Shaping a nanobody against a DUF3303 family protein

The target was a DUF3303 family protein from a Saprospiraceae bacterium, possibly a single domain of it.

Target sequence: MTFLVIEKFNKDKIKLLYQRLEKEGRLMPEGIEYISSWIDIDITTCYQIVKGANIGQIQEWLTRWAGFAEFEIIPVIDSATASKIVLSEESQELKFC

The binder was a nanobody of 125 residues, with this starting sequence: QVQLQESGGGLVQAGGSLRLSCAASGRTYSIFLVGWFRKAPGKEREFVAAIRWVDGTTYYADSVKGRFAFSRDNAKNTVYLQMNSLKPEDTAVYYCVARTKIRPGAEDEDGYDYWGQGTQVTVSS

Modelled complex:
């Protein structure tokens, strides 16, 4: 499954976070795959895409970083998948509504 | 998002037991912690207990440790708080709470975005 992880930095620990990342990596458990990450230009929030088996696996990973940031995890699908779902649901709903 | 419904409150004599239930609905896959806070008249809301939704790690306030215990029914998206050896000072409205964000401090009220309506627990002496 693919997850968007929203990481709102603890502003007092941003440097410490990047120092740890440089020295130790992301500290991902086995089975989590890093895809990409993007930081806003003011360096307050990171938007990270990862793959994992389930949300509990992602939660375990992120507890290793608790205190450096506050995290929110959103399961996501690509745009093509979303289009197929929406067009199928609209067809079914219109049939009965 | 996440909706929480408490049940199992009531009147019980001191030394008795009650089991509180909290049923979660909506985006339950996103829950990180579920827990309980309580509000007694004339007192501030205080942390009672929390459980990690997926792995079952538990956190208890010192005042309830050893007397209260969590269990889960994953098929029903429900957690239970078994409250044993109840005391008059346990009298309060008990609120089920949930947190989807990963942050430190399971006892921190400000970290919980989802709250039930509360269930009254009254312990008579």
């Amino acid at each position: 499954m693919t997850f968007l992880v929203i990481e709102k930095f603890n502003k007092d620990k941003i440097k410490l976070l990047y120092q740890r990342l440089e020295k130790e990596g992301r500290l991902m458990p086995e089975g989590i795959e890093y895809i990409s990450s993007w930081i806003d230009i003011d360096i307050t929030t990171c938007y990270q895409i990862v793959k994992g088996a389930n949300i509990g696996q992602i939660q375990e990973w992120l507890t290793r970083w608790a205190g450096f940031a506050e995290f929110e995890i959103i399961p996501v699908i690509d745009s093509a998948t979303a289009s197929k779902i929406v067009l199928s649901e609209e067809s079914q709903e219109l049939k009965f509504c | 998002q996440v909706q929480l419904q408490e049940s199992g409150g009531g009147l019980v004599q001191a030394g008795g037991s009650l089991r509180l239930s909290c049923a979660a609905s909506g985006r339950t896959y996103s829950i990180f912690l579920v827990g309980w806070f309580r509000k007694a008249p004339g007192k501030e809301r205080e942390f009672v207990a929390a459980i990690r939704w997926v792995d079952g790690t538990t956190y208890y306030a010192d005042s309830v440790k050893g007397r209260f215990a969590f269990s889960r029914d994953n098929a029903k998206n429900t957690v239970y708080l078994q409250m044993n050896s109840l005391k008059p000072e346990d009298t309060a409205v008990y609120y089920c709470v949930a947190r989807t964000k990963i942050r430190p401090g399971a006892e921190d009220e400000d970290g919980y975005d989802y709250w039930g309506q509360g269930t009254q627990v009254t312990v008579s002496s």

The site on the target combined a helical stretch, from Ile55 to Gly67, with strand residues including Glu70, Phe71, Ile73 and Pro75. The nanobody approached it with its three binding loops, CDR1, CDR2 and CDR3. Residues are numbered sequentially along each chain, without an antibody numbering scheme. All structures and effects on binding were computed, and none was measured.

Trial 1 made the mutation I102R in CDR3, and predicted affinity fell sharply. The binder's Ile102 had nestled among target residues Gln59, Leu62, Thr63, Phe71 and Ile73, with its backbone hydrogen-bonded to that of Phe71. With arginine, the nanobody could not be placed reliably. A long, charged side chain was probably hard to accommodate in this largely nonpolar hollow, and the starting design was retained.

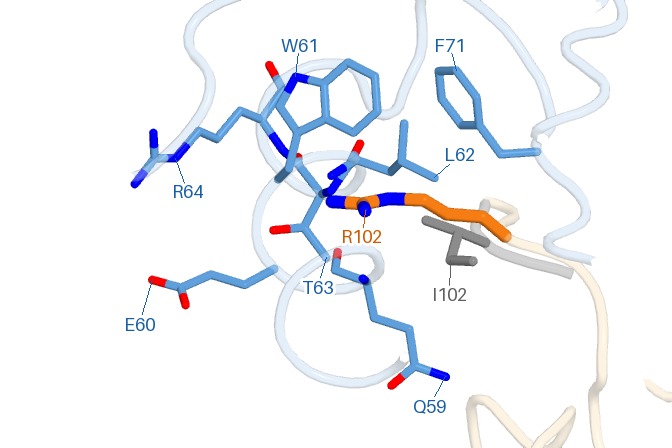
I102R is laid onto the earlier pose near target Gln59, Leu62, Thr63 and Phe71, with the old side chain gray, the new one orange and target residues blue. Dashes in these pictures mark polar contacts in a single prediction; some don't hold up in repeat predictions, and the text doesn't count them.

Trial 2 made P104A in CDR3, and the variant was predicted to bind more tightly than the starting design. Proline had rested against target Ala66 and Gly67, whereas alanine formed a backbone-to-backbone hydrogen bond with Ala66. Proline has no amide hydrogen to donate and restricts the backbone, so replacing it plausibly allowed this bond. The mutation was carried forward.

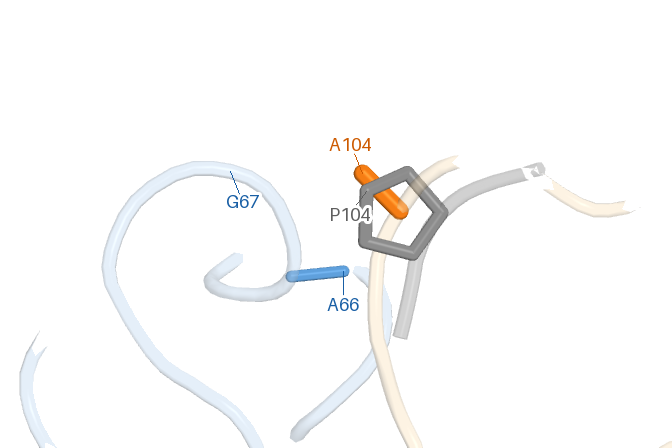
P104A is shown beside target Ala66 and Gly67.

Trial 3 combined V54N in CDR2 with I102V in CDR3, and modelled binding outperformed the best design so far. The binder's Asn54 kept the contact with target Gly56 and added a hydrogen bond to Gln59, which a valine side chain cannot make. Binder Val102 stayed in the hollow with its backbone bond intact, touching target Thr63 in place of Ile73. Either mutation could have supplied the gain, and both were kept.

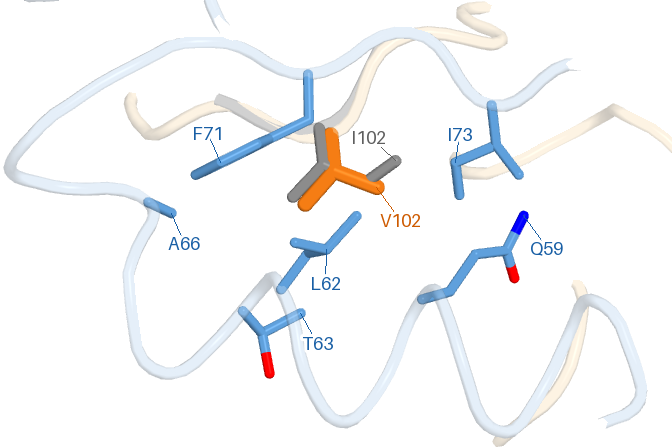
I102V is shown among target Gln59, Leu62, Thr63, Phe71 and Ile73.

Trial 4 combined Y29Q and F32S in CDR1 with R103W in CDR3, and predicted affinity stood far below that of the best design so far. The binder's Tyr29 had lain against target Ile55 and Pro75, its Phe32 against Gln59 and Thr63, and its Arg103 had formed a salt bridge with Glu70. No dependable complex emerged, perhaps because two aromatic rings and a complementary charge were removed together. The mutations were discarded.

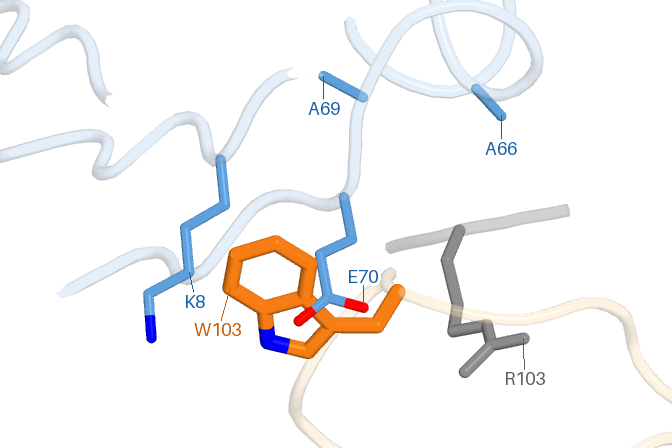
R103W is laid onto the earlier pose near target Lys8, Ala66, Ala69 and Glu70.

Trial 5 made K101M, V102M and R103K in CDR3, which the model indicated greatly weakened the interface. Binder positions 101 and 103 still touched target Glu70, but both salt bridges disappeared. Met102 retained valine's contacts, while in CDR1 Ile31 lost its backbone hydrogen bond to target Gln59 and Phe32 lost contact with Thr63. Lost charge pairing and extra bulk in the hollow may both have contributed, and nothing was kept.

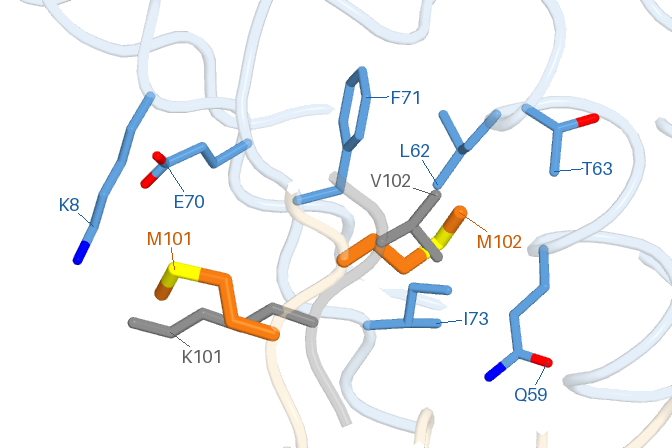
V102M and K101M are shown with target Lys8, Gln59, Leu62, Glu70 and Phe71.

Trial 6 made K101P in CDR3, and predicted affinity went down. The binder's lysine had formed a salt bridge with target Glu70, whereas proline only grazed the strand from Glu70 to Glu72. This suggested that the charge pair was useful, although proline could also have strained the loop. Lysine was retained.

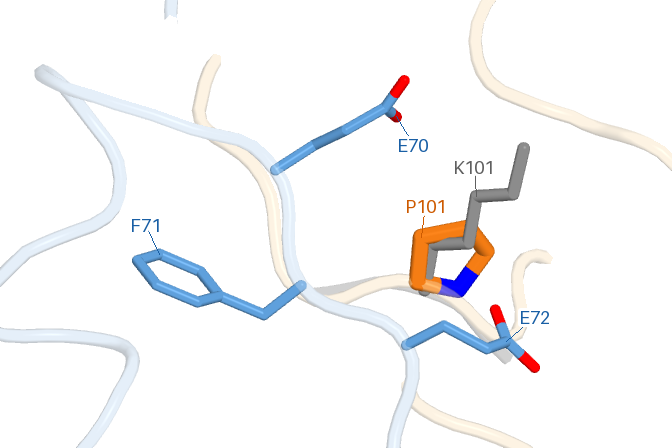
K101P is shown beside target Glu70, Phe71 and Glu72.

Trial 7 combined S30Y in CDR1, D55G in CDR2 and A106V in CDR3, and the variant was expected to bind more tightly than the best design so far. The binder's Ser30 had scarcely reached the target, but Tyr30 lay against target Pro75, a common pairing of aromatic and proline rings. Binder positions 55 and 106 made no lasting contact before or after.

Elsewhere, binder Tyr29 gained a hydrogen bond to the backbone of target Ile55, and binder Arg52 gained a salt bridge with Glu60, while Arg103 lost its bridge to target Glu70. Removing the binder's nearby Asp55 may have freed Arg52, but the individual effects were not separated. All three mutations were carried forward.

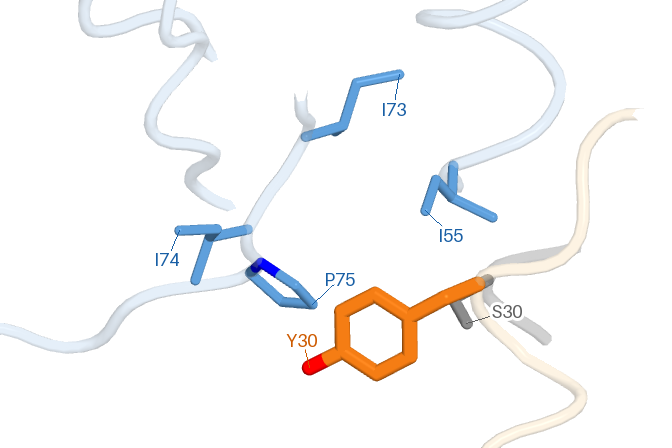
S30Y is shown with target Ile55, Ile73, Ile74 and Pro75.

Trial 8 made Y29F and F32S in CDR1, and modelled binding fell short of the best design so far. The binder's Phe29 still touched target Ile55 and Pro75 but, lacking a hydroxyl, lost the hydrogen bond. Its small Ser32 reached target Gln59 but no longer Thr63. Either loss could explain the decline, and neither mutation was kept.

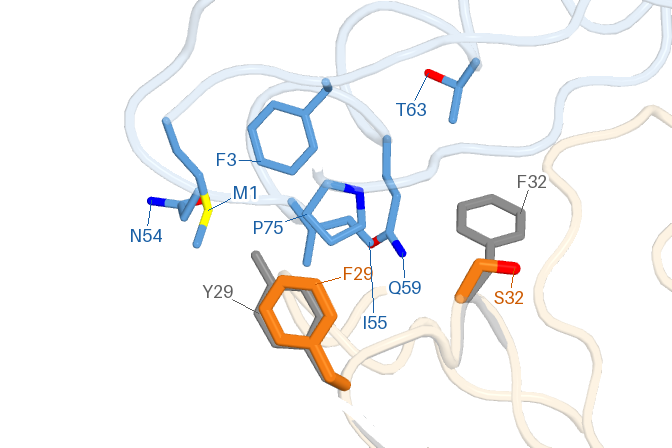
Y29F and F32S are shown with target Ile55, Gln59, Thr63 and Pro75.

Trial 9 made R52L in CDR2, and computed affinity stood below that of the best design so far. Arginine had paired with target Glu60, whereas the shorter, uncharged leucine found no stable partner. The salt bridge therefore appeared to contribute, and arginine stayed.

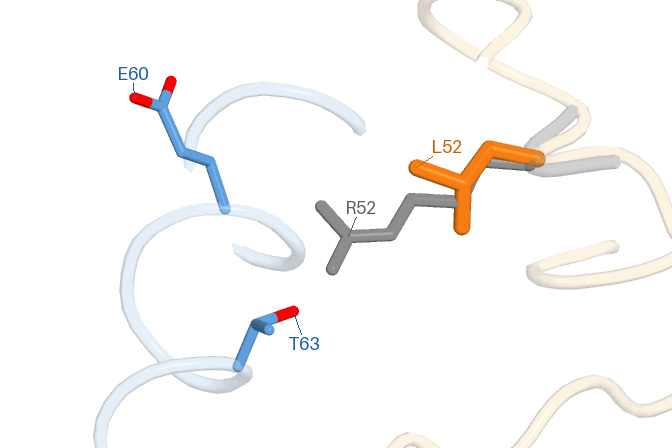
R52L is shown near target Glu60 and Thr63.

Trial 10 made Y30I in CDR1, which left the predicted strength of the interface about the same. Isoleucine gave up the contact with target Pro75 and only brushed Ile55 and Gln59. The binder's Tyr29 lost its hydrogen bond and packing with target Ile55, while its Lys101 gained contact with Phe71. These contacts did not readily explain the even result. Tyrosine was retained.

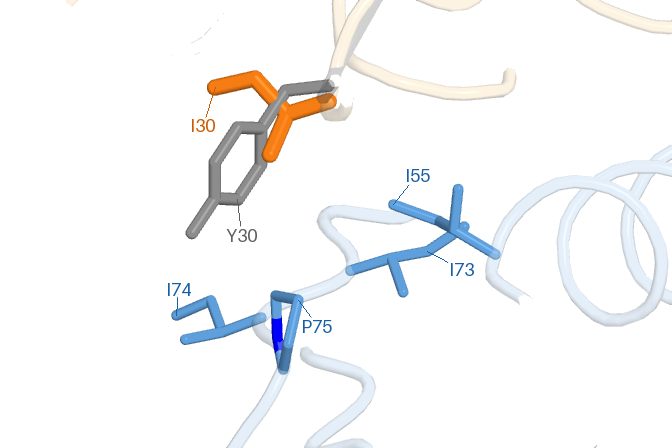
Y30I is shown with target Ile55, Ile73, Ile74 and Pro75.

Trial 11 combined Y29L and Y30F in CDR1 with K101V in CDR3, and predicted affinity dropped steeply. The binder's Phe30 lay against target Ile55 and Pro75, but its Leu29 hardly reached Ile55, and its Val101 touched Glu70 without a charge to pair with it. The nanobody also shifted on the target, possibly because two loops lost anchoring contacts at once. The variant was discarded.

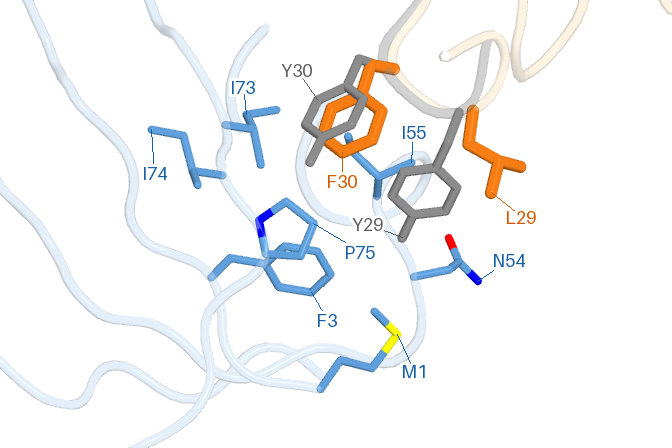
Y30F and Y29L are shown with target Met1, Phe3, Ile55 and Pro75.

Trial 12 made V102Y and A104T in CDR3, and the variant was expected to bind far less tightly than the best design so far. The binder's valine had occupied the hollow beside target Leu62 and Phe71, and its alanine had bonded to the backbone of Ala66. The larger replacements gave no convincing bound arrangement, suggesting crowding at one or both positions. Neither was kept.

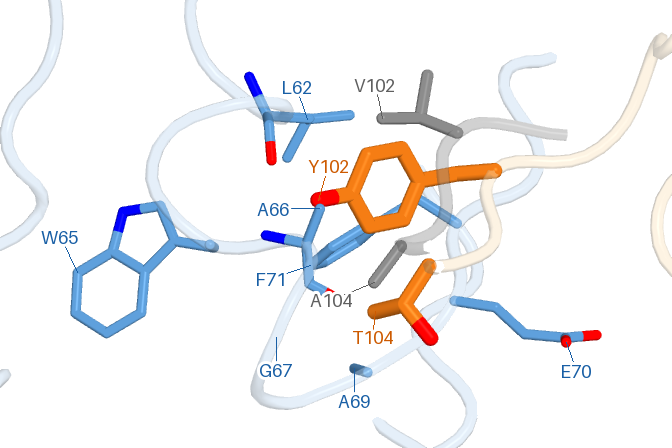
V102Y and A104T are laid onto the earlier pose near target Leu62, Trp65, Ala66 and Phe71.

Trial 13 combined Y30F and I31L in CDR1 with A104Y in CDR3, and modelled binding lagged far behind the best design so far. Yet the binder's Phe30 still met target Pro75, and its Leu31 and Tyr104 kept their backbone hydrogen bonds to Gln59 and Ala66, respectively. The contacts thus left the decline unexplained, with bulk at position 104 only one possibility. The mutations were dropped.

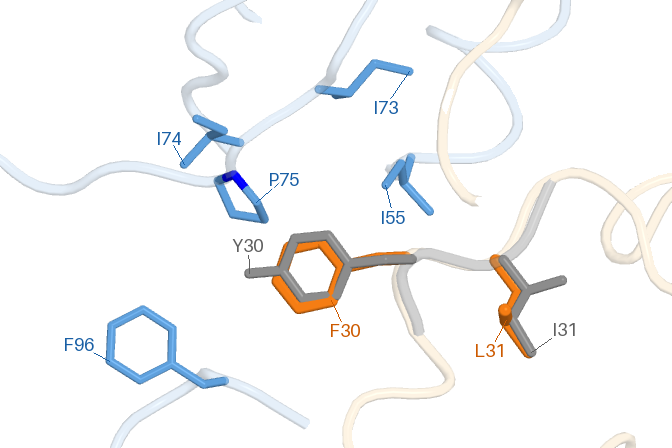
Y30F and I31L are shown with target Ile55, Ile73, Pro75 and Phe96.

Trial 14 made V102H in CDR3, and predicted affinity stood far below that of the best design so far. Valine had fitted among target Gln59, Leu62, Thr63 and Phe71, but with histidine the nanobody's placement became uncertain. Like arginine, histidine was probably too large or too polar for the hollow, so valine stayed.

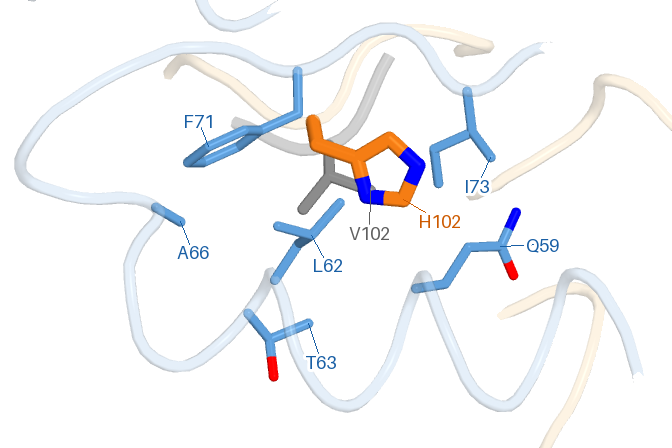
V102H is laid onto the earlier pose among target Gln59, Leu62, Thr63 and Phe71.

Trial 15 combined Y30E in CDR1 with N54K in CDR2, which weakened the modelled interface. The binder's Glu30 left target Pro75 for contact with Ile55 and a backbone hydrogen bond to Gln59. Its Lys54 still touched target Gly56 but lacked asparagine's bond to Gln59. Binder Tyr29 also lost its bond to target Ile55 and its contact with Pro75. A restored salt bridge from binder Arg103 to target Glu70 apparently did not compensate, and the pair was discarded.

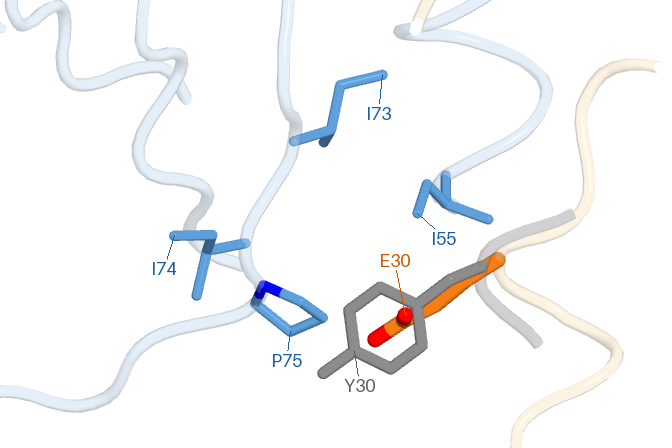
Y30E is shown with target Ile55, Ile73, Ile74 and Pro75.

Trial 16 combined Y29F in CDR1 with N54V in CDR2, and predicted affinity decreased. Both binder positions kept their packing, but position 29 lost its hydrogen bond to target Ile55 and position 54 its bond to Gln59. This suggested that at least one of these polar contacts mattered. Neither mutation was kept.

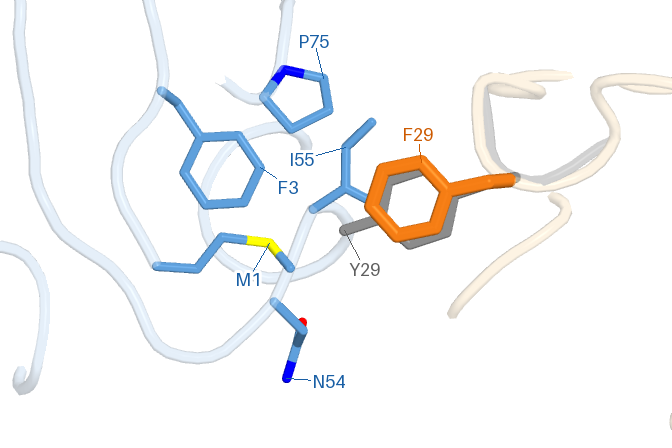
Y29F is shown with target Met1, Phe3, Asn54, Ile55 and Pro75.

The best design overall came from trial 7 and carried S30Y, V54N, D55G, I102V, P104A and A106V. It was predicted to bind far better than the starting design, with a confidently modelled interface.

Final sequence: QVQLQESGGGLVQAGGSLRLSCAASGRTYYIFLVGWFRKAPGKEREFVAAIRWNGGTTYYADSVKGRFAFSRDNAKNTVYLQMNSLKPEDTAVYYCVARTKVRAGVEDEDGYDYWGQGTQVTVSS

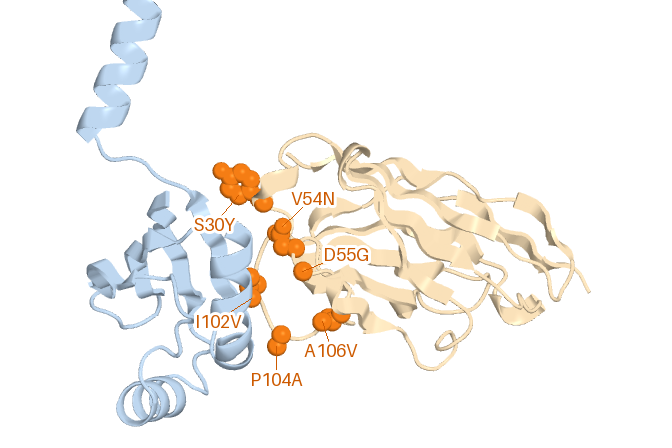
The whole final complex is shown with the target pale blue, the binder pale orange and the side chains that differ from the start as orange spheres.

For this target, the predictions favored a compact aliphatic side chain at binder position 102, seated against target Leu62 and Phe71, and alanine at 104, with these positions hydrogen-bonded to the target backbone at Phe71 and Ala66. Around this core they favored positive charges, with binder Lys101 facing target Glu70 and binder Arg52 facing Glu60. Binder Arg103 also lay against Glu70, although its salt bridge appeared dispensable.

Combined mutations gave less direct support for binder Tyr29 at target Ile55 and Pro75, binder Phe32 over Gln59 and Thr63, and binder Asn54 bonding to Gln59, as the backbone of binder Ile31 also did. Position 30 accepted tyrosine or isoleucine about equally. The predictions argued against large or polar residues at 102, proline at 101 or 104, and removing the positive charge at 52 or 101. More tentatively, they disfavored added bulk at 104 and the loss of hydrogen-bonding groups at 29 and 54.